# Substitutions in a minibinder against an Agaricomycetidae translational machinery component

The target is a translational machinery component from Agaricomycetidae.

Target sequence: MYHLHCHSSRNNTITTFTRPNGTPIAWFSGGSCGFKKGNRASYEAGYQCAVRMFERIEKEVESNGKLELQLVFKGFGQGRDALHKAIMTTEGEFVRPLVKTIVDKTPIKIGGTRSPKARRL

Starting binder sequence: HNPEEDNAREVLALVMDTFEDIYETARRAGASPEEKRLLIDTHAGMVKEMADKKTAREFRRMAREHVRRHQ

Modelled complex:
Amino acid sequence: MYHLHCHSSRNNTITTFTRPNGTPIAWFSGGSCGFKKGNRASYEAGYQCAVRMFERIEKEVESNGKLELQLVFKGFGQGRDALHKAIMTTEGEFVRPLVKTIVDKTPIKIGGTRSPKARRL
Amino acid sequence: HNPEEDNAREVLALVMDTFEDIYETARRAGASPEEKRLLIDTHAGMVKEMADKKTAREFRRMAREHVRRHQ
């Protein structure tokens, strides 16, 4: 089971494609897709990152045969919505049948801060 | 209010969280020291692109510590 990770924060989204053993194959962010700083978290940036990732997944299948894919979402943001939409459009038609499971790993906090791992002050 | 410092902290947290998830998969799969080094380098490259070299250096420190604690 290959994994497609979509980790989103307020101003950034990363997509990462990994082998079953965790080895990374490719990654894209809004910056790597040519979007300006102010638009890195935008829906459009997330969508373009998804399309480029779908092209890379297609290339992987051409080179190494069919694979099964798990989508892993973490965090909330427009990039997450964009990836979900891209899967359901024409741009995602090749990847869509490869997706076997979708998992949301977004941490649930009770009374905690909104900034994971970082201290605010 | 400093948007560039805020972005660097956000990128560091985001990529570190991504790394921890992927590292756990690799650790359970028996990743070699070389494979663990590749994971750190790949994610440090993400931080460098999304923020800067200084932030990527901090990511490397944090990631190496994480690997030491979770062999």
């Amino acid at each position: 089971m290959y994994h497609l990770h979509c980790h989103s924060s307020r101003n950034n989204t990363i997509t990462t494609f990994t082998r079953p053993n965790g080895t990374p194959i490719a990654w894209f962010s809004g910056g790597s897709c040519g979007f300006k700083k102010g638009n890195r978290a935008s829906y459009e940036a997330g969508y373009q990152c998804a399309v480029r990732m779908f092209e890379r997944i297609e290339k992987e299948v051409e080179s190494n045969g069919k694979l099964e894919l798990q989508l892993v979402f973490k965090g909330f943001g427009q990039g997450r919505d964009a990836l979900h939409k891209a899967i359901m459009t024409t741009e995602g038609e090749f990847v869509r049948p490869l997706v076997k499971t979708i998992v949301d790993k977004t941490p649930i906090k009770i009374g905690g801060t909104r900034s994971p791992k970082a201290r605010r002050l | 209010h400093n948007p560039e410092e805020d972005n660097a902290r956000e990128v560091l947290a985001l990529v570190m969280d991504t790394f921890e998830d992927i590292y756990e998969t690799a650790r359970r799969a028996g990743a070699s020291p070389e494979e663990k080094r590749l994971l750190i380098d790949t994610h440090a490259g993400m931080v460098k692109e999304m923020a800067d070299k200084k932030t990527a250096r901090e990511f490397r420190r944090m990631a190496r510590e994480h690997v030491r604690r979770h062999q």

All structures and outcomes described here are computed predictions, not measurements, and real binding may differ.

## L38F

Binder Leu38, in helix 2, has no stable contact with the target. With phenylalanine here, the variant is a better predicted binder and becomes the working design. Phe38 rests against target Pro24, probably extending the nonpolar patch that binder Leu39 and Thr42 form around the proline ring.

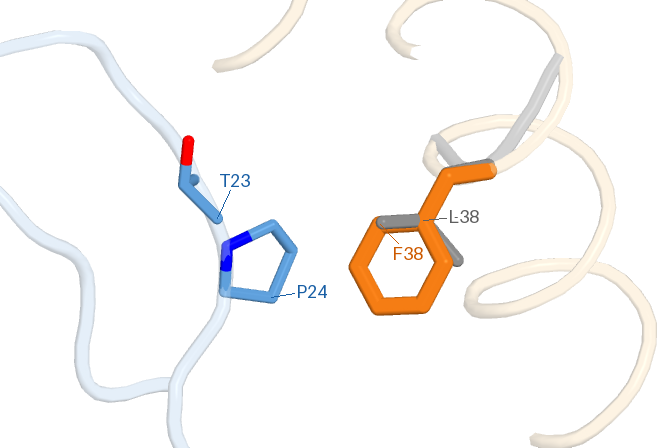
L38F beside target Thr23 and Pro24, with the old side chain in gray, the new one in orange and target residues in blue. Each close-up shows one of several predicted models, with close polar atoms joined by dashes; the discussion ignores those that don't recur across predictions.

## D21E+E49R

Binder Asp21, in helix 1, hydrogen-bonds to target His7 and forms a salt bridge with target Lys74. Binder Glu49, in helix 2, lies against target Trp27 and Ser32, bonding to the latter's backbone. The variant is a poorer predicted binder and is set aside. The longer Glu21 shifts to target His5 and Lys105, while Arg49 keeps only Trp27. Either the changed salt bridge or the lost hydrogen bonds could be responsible.

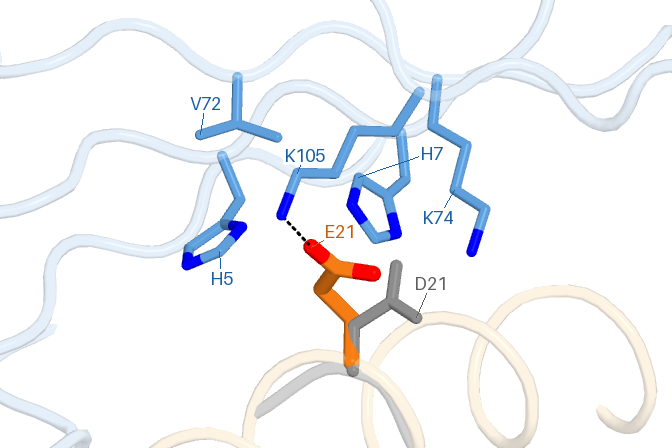
D21E with target His5, His7, Val72, Lys74 and Lys105.

## E10T+D21E

In helix 1, binder Glu10 hydrogen-bonds to side chains and backbone along the target's Ser9–Asn12 loop, and Asp21 engages target His7 and Lys74. These substitutions give a much poorer predicted binder and are dropped. Thr10 only grazes the loop, binder Asn7 and Leu14 also lose contacts there, and Glu21 again pairs with target Lys105. Threonine is probably too short to hold the loop, although D21E may share the cost.

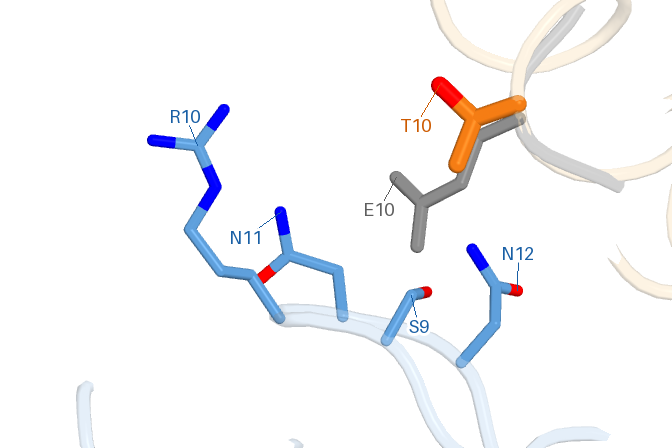
E10T with target Ser9, Arg10, Asn11 and Asn12.

## V11A+A26R

Binder Val11 and Ala26, both in helix 1, lightly touch target Asn12 and Asn21, respectively. The result is a poorer predicted binder, and neither substitution is kept. Ala11 remains marginal, while Arg26 lies along target Asn21–Thr23 and forms hydrogen bonds there. Binder Phe38, however, loses target Pro24. That loss, or the smaller side chain at position 11, may outweigh the new bonds.

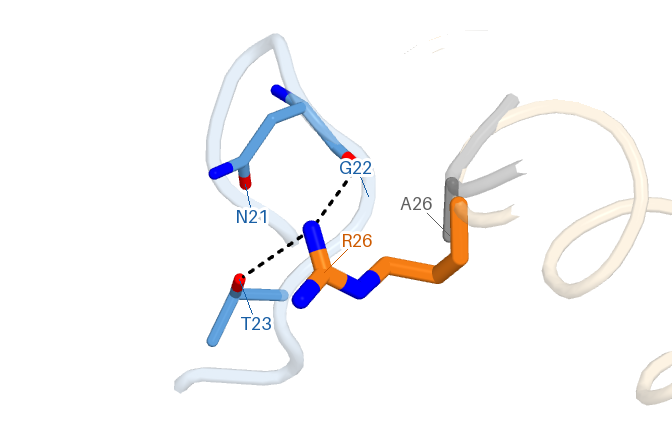
A26R with target Asn21, Gly22 and Thr23.

## T18H+K48E

Binder Thr18, in helix 1, contacts target His7, whereas Lys48, in helix 2, has no lasting target partner. This variant is a better predicted binder, and both substitutions enter the working design. His18 spreads across target strand residues His5, His7, Ile14 and Thr16, hydrogen-bonding to His7 and Thr16. Binder Glu49 also gains target Gly31. Since Glu48 makes no stable contact, the larger polar ring is the likelier contributor, though this pair alone cannot establish that.

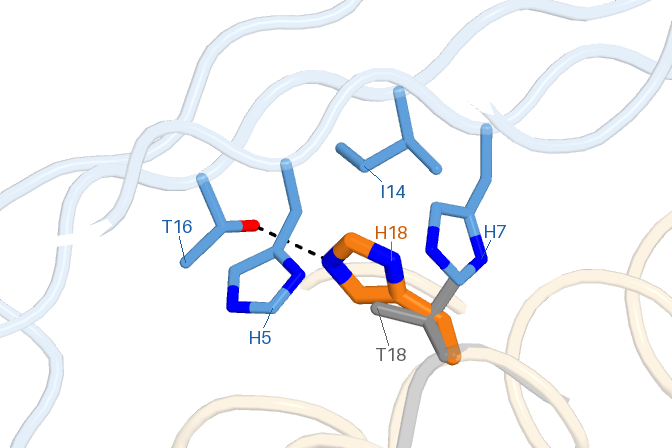
T18H with target His5, His7, Ile14 and Thr16.

## A26I+E49R

Binder Ala26 grazes target Asn21. Binder Glu49 sits against target Trp27, Gly31 and Ser32, with hydrogen bonds to Ser29 and the Ser32 backbone. A much poorer predicted binder results, leaving the working design unchanged. Ile26 reaches target Gly22, but Arg49 loses the serine bonds, and binder His18 no longer lies against target Thr16. Arginine cannot accept hydrogen bonds as a carboxylate does, which may explain part of the decline, as may the added bulk at position 26.

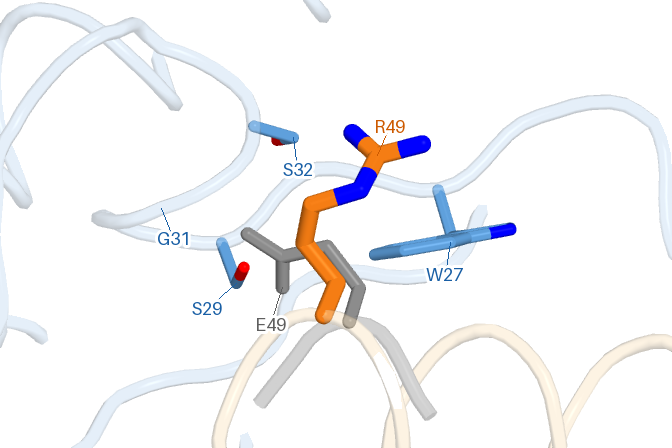
E49R with target Trp27, Ser29, Gly31 and Ser32.

## H18L+D41N

Binder His18 covers target His5 and Ile14 and hydrogen-bonds to target His7 and Thr16. Binder Asp41, in helix 2, makes no consistent contact. The variant is a far poorer predicted binder and is discarded. Leu18 still touches His5, His7 and Ile14 but offers no hydrogen bonds, and Asn41 finds no partner. Binder Asp21 and Ile22 also lose their packing against target His7 and Thr16, respectively. Nonpolar bulk seems insufficient at position 18, although an effect of D41N cannot be excluded.

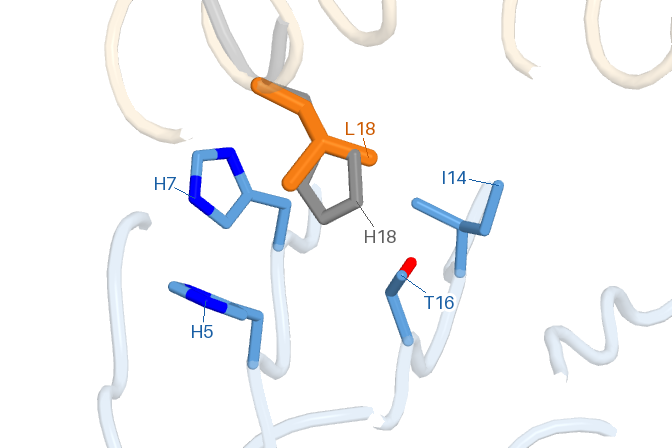
H18L with target His5, His7, Ile14 and Thr16.

## R28Q

Binder Arg28, in helix 1, has no persistent target contact. With glutamine, the design is about as good a predicted binder as before, and Arg28 stays. Gln28 does not engage the target either, consistent with a position outside the interface.

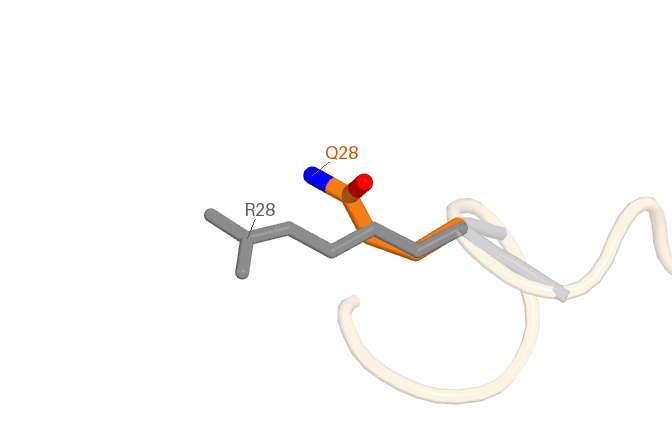
R28Q, with no target residue near enough to be drawn.

## I22T

Binder Ile22, in helix 1, nestles among target His5, Thr16, Thr18 and Gly22. Threonine makes the design a much poorer predicted binder and is not adopted. Thr22 only skims this patch, and binder Leu14, two turns away, loses target Ser8, Ser9 and Asn12. The larger, nonpolar isoleucine apparently helps seat the helix well beyond its own site.

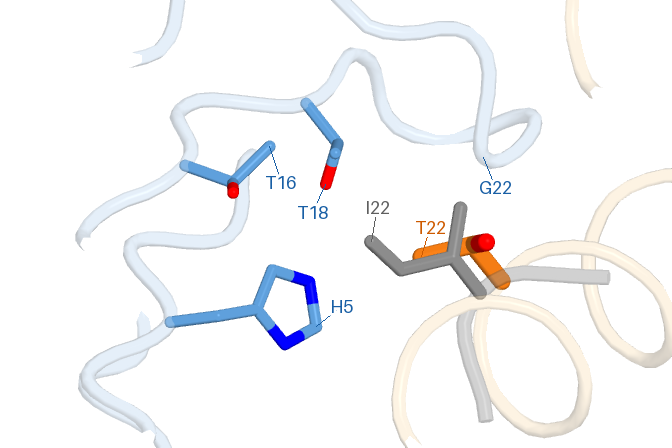
I22T with target His5, Thr16, Thr18 and Gly22.

## A29L

Binder Ala29, late in helix 1, touches target Asn21. The leucine variant is a poorer predicted binder, so alanine remains. Leu29 reaches no new partner, and binder Thr25 loses target Gly22, suggesting that the extra bulk pushes the helix away from this loop.

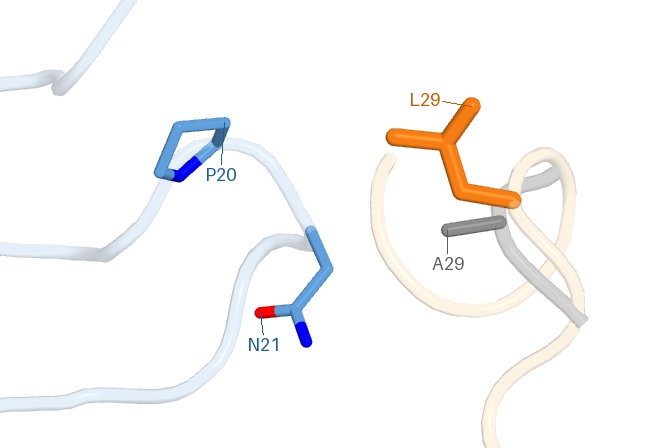
A29L with target Pro20 and Asn21.

## N2S

Binder Asn2 lies in the N-terminal loop, without a stable target contact. Serine yields a better predicted binder and is carried forward. Ser2 has no regular target partner either, so the contacts do not explain the gain.

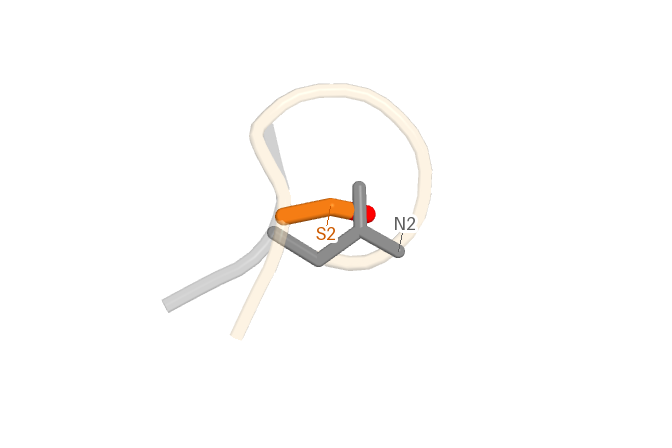
N2S, with no target residue near enough to be drawn.

## D17N

Binder Asp17, in helix 1, forms a salt bridge with target Lys74. The asparagine variant is a comparable predicted binder, and the working design keeps Asp17. Asn17 stays against the lysine and hydrogen-bonds to it, suggesting that a neutral acceptor can stand in for the charge.

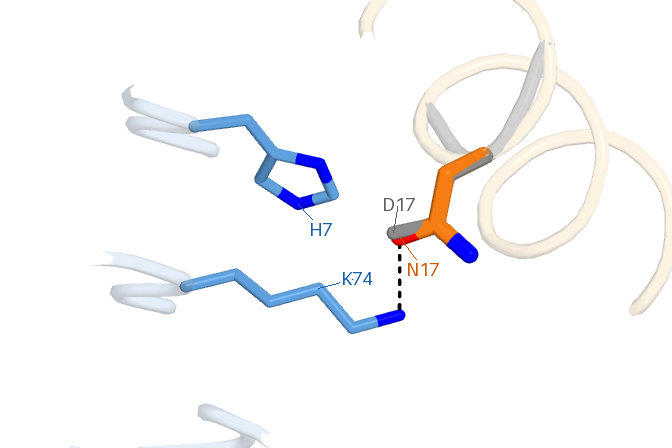
D17N with target His7 and Lys74.

## N7D+D17T

Binder Asn7, early in helix 1, hydrogen-bonds to target Asn12, while Asp17 pairs with target Lys74. Together the substitutions make a poorer predicted binder and are not retained. Asp7 only brushes target Asn11 and Lys37, and binder Glu10 loses target Arg10 and its bond to the Asn12 backbone. Thr17 touches Lys74 without a polar bond. Weaker polar pairing at either site could account for the result.

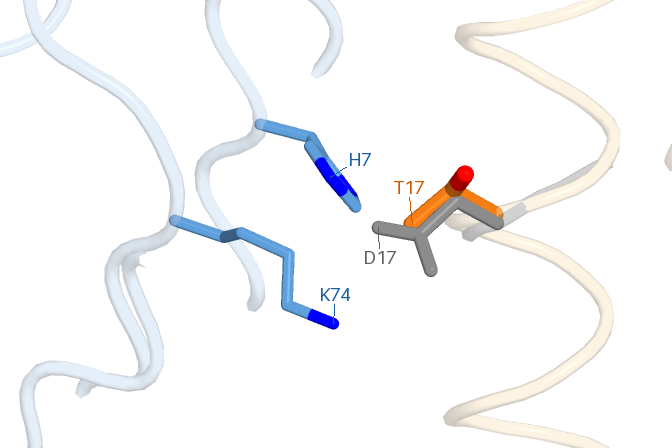
D17T with target His7 and Lys74.

## E10R+I22T

Binder Glu10 bonds along the target's Ser9–Asn12 loop, and Ile22 covers target His5, Thr16, Thr18 and Gly22. This variant, a far poorer predicted binder, is set aside. Arg10 holds only target Asn11, Thr22 makes glancing contacts, and binder Asn7 and Leu14 lose contacts around the loop, although binder His18 gains target His5. Because I22T alone is already very costly, the effect of E10R is unresolved.

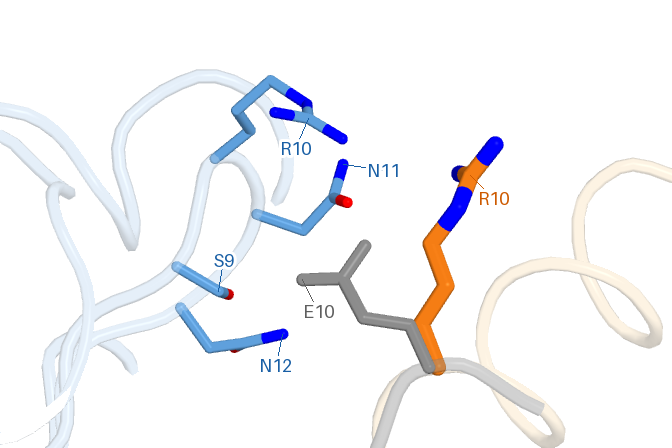
E10R with target Ser9, Arg10, Asn11 and Asn12.

## D17Y+I22Y

Tyrosines replace binder Asp17, the partner of target Lys74, and binder Ile22, which occupies the patch around target His5 and Thr18. The outcome is a much poorer predicted binder, and the working design stands. Neither tyrosine can be placed reliably, so there are no contacts to interpret. The rings may be too large for this helix face, particularly at position 22.

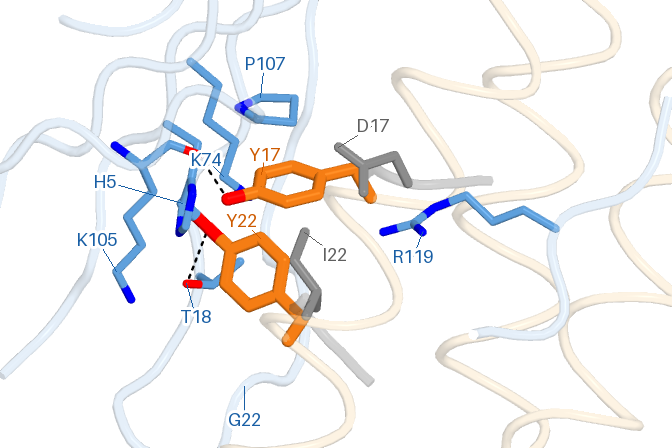
D17Y+I22Y with nearby target residues, including His5, Thr18, Gly22, Lys74 and Lys105.

## H18T

Binder His18, which contacts target Ile14 and hydrogen-bonds to target His7 and Thr16, reverts to threonine while binder Glu48 stays. The reversion is a poorer predicted binder, so histidine is kept. Binder Thr18 reaches only target His7, to which it still bonds. This isolates a benefit of histidine, probably its ability to span the strand surface.

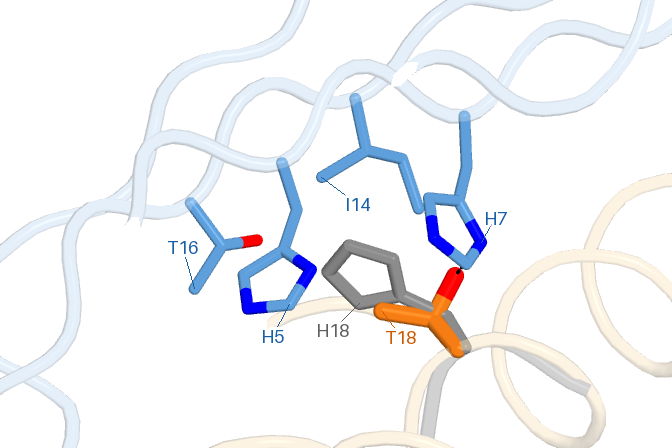
H18T with target His5, His7, Ile14 and Thr16.

## D17S

Serine replaces binder Asp17, the salt-bridge partner of target Lys74. The variant is neither a clearly better nor a clearly poorer predicted binder, and Asp17 remains. Ser17 hydrogen-bonds to the lysine, again suggesting that a small polar group suffices.

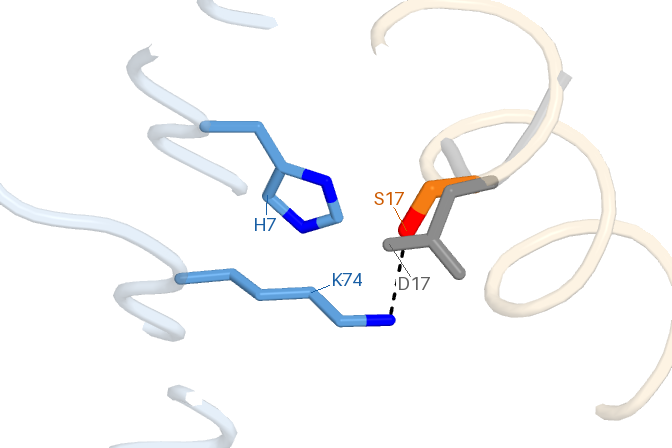
D17S with target His7 and Lys74.

## N2S+T18H+L38F+K48E

The best design overall carries these substitutions. It is a much better predicted binder than the starting design, and its interface is modelled with confidence.

Final binder sequence: HSPEEDNAREVLALVMDHFEDIYETARRAGASPEEKRFLIDTHAGMVEEMADKKTAREFRRMAREHVRRHQ

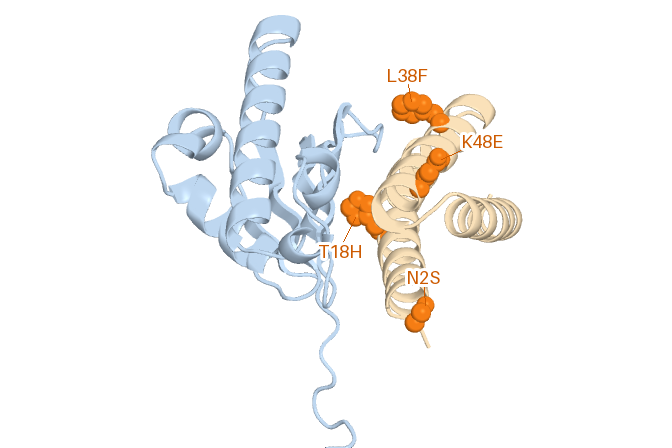
The final complex, with the target in pale blue, the binder in pale orange and the side chains of N2S+T18H+L38F+K48E as orange spheres.

Along helix 1, the predictions favor polar anchors interspersed with aliphatic side chains. Binder Asn7 and Glu10 hydrogen-bond to the target's Ser9–Asn12 loop, with binder Leu14 lying alongside. Position 18 favors histidine, which bridges target His7 and Thr16, and position 22 favors the nonpolar bulk of isoleucine. Binder Asp17 and Asp21 pair with target Lys74, although asparagine or serine does about as well at position 17.

Along helix 2, they favor an aromatic Phe38 against target Pro24 and an acidic Glu49 beside target Ser29 and Ser32. Binder Met46 and Met50 cover the area around target Ile14 and Trp27, but no variant tests them.

The clearest choices to avoid, according to the predictions, are threonine at binder position 18 or 22 and leucine at 29. Replacing Glu10, lengthening Asp21, enlarging Ala26, reversing the charge at 49, placing leucine at 18 and introducing tyrosines at 17 and 22 also appear unfavorable, though that evidence comes only from paired substitutions.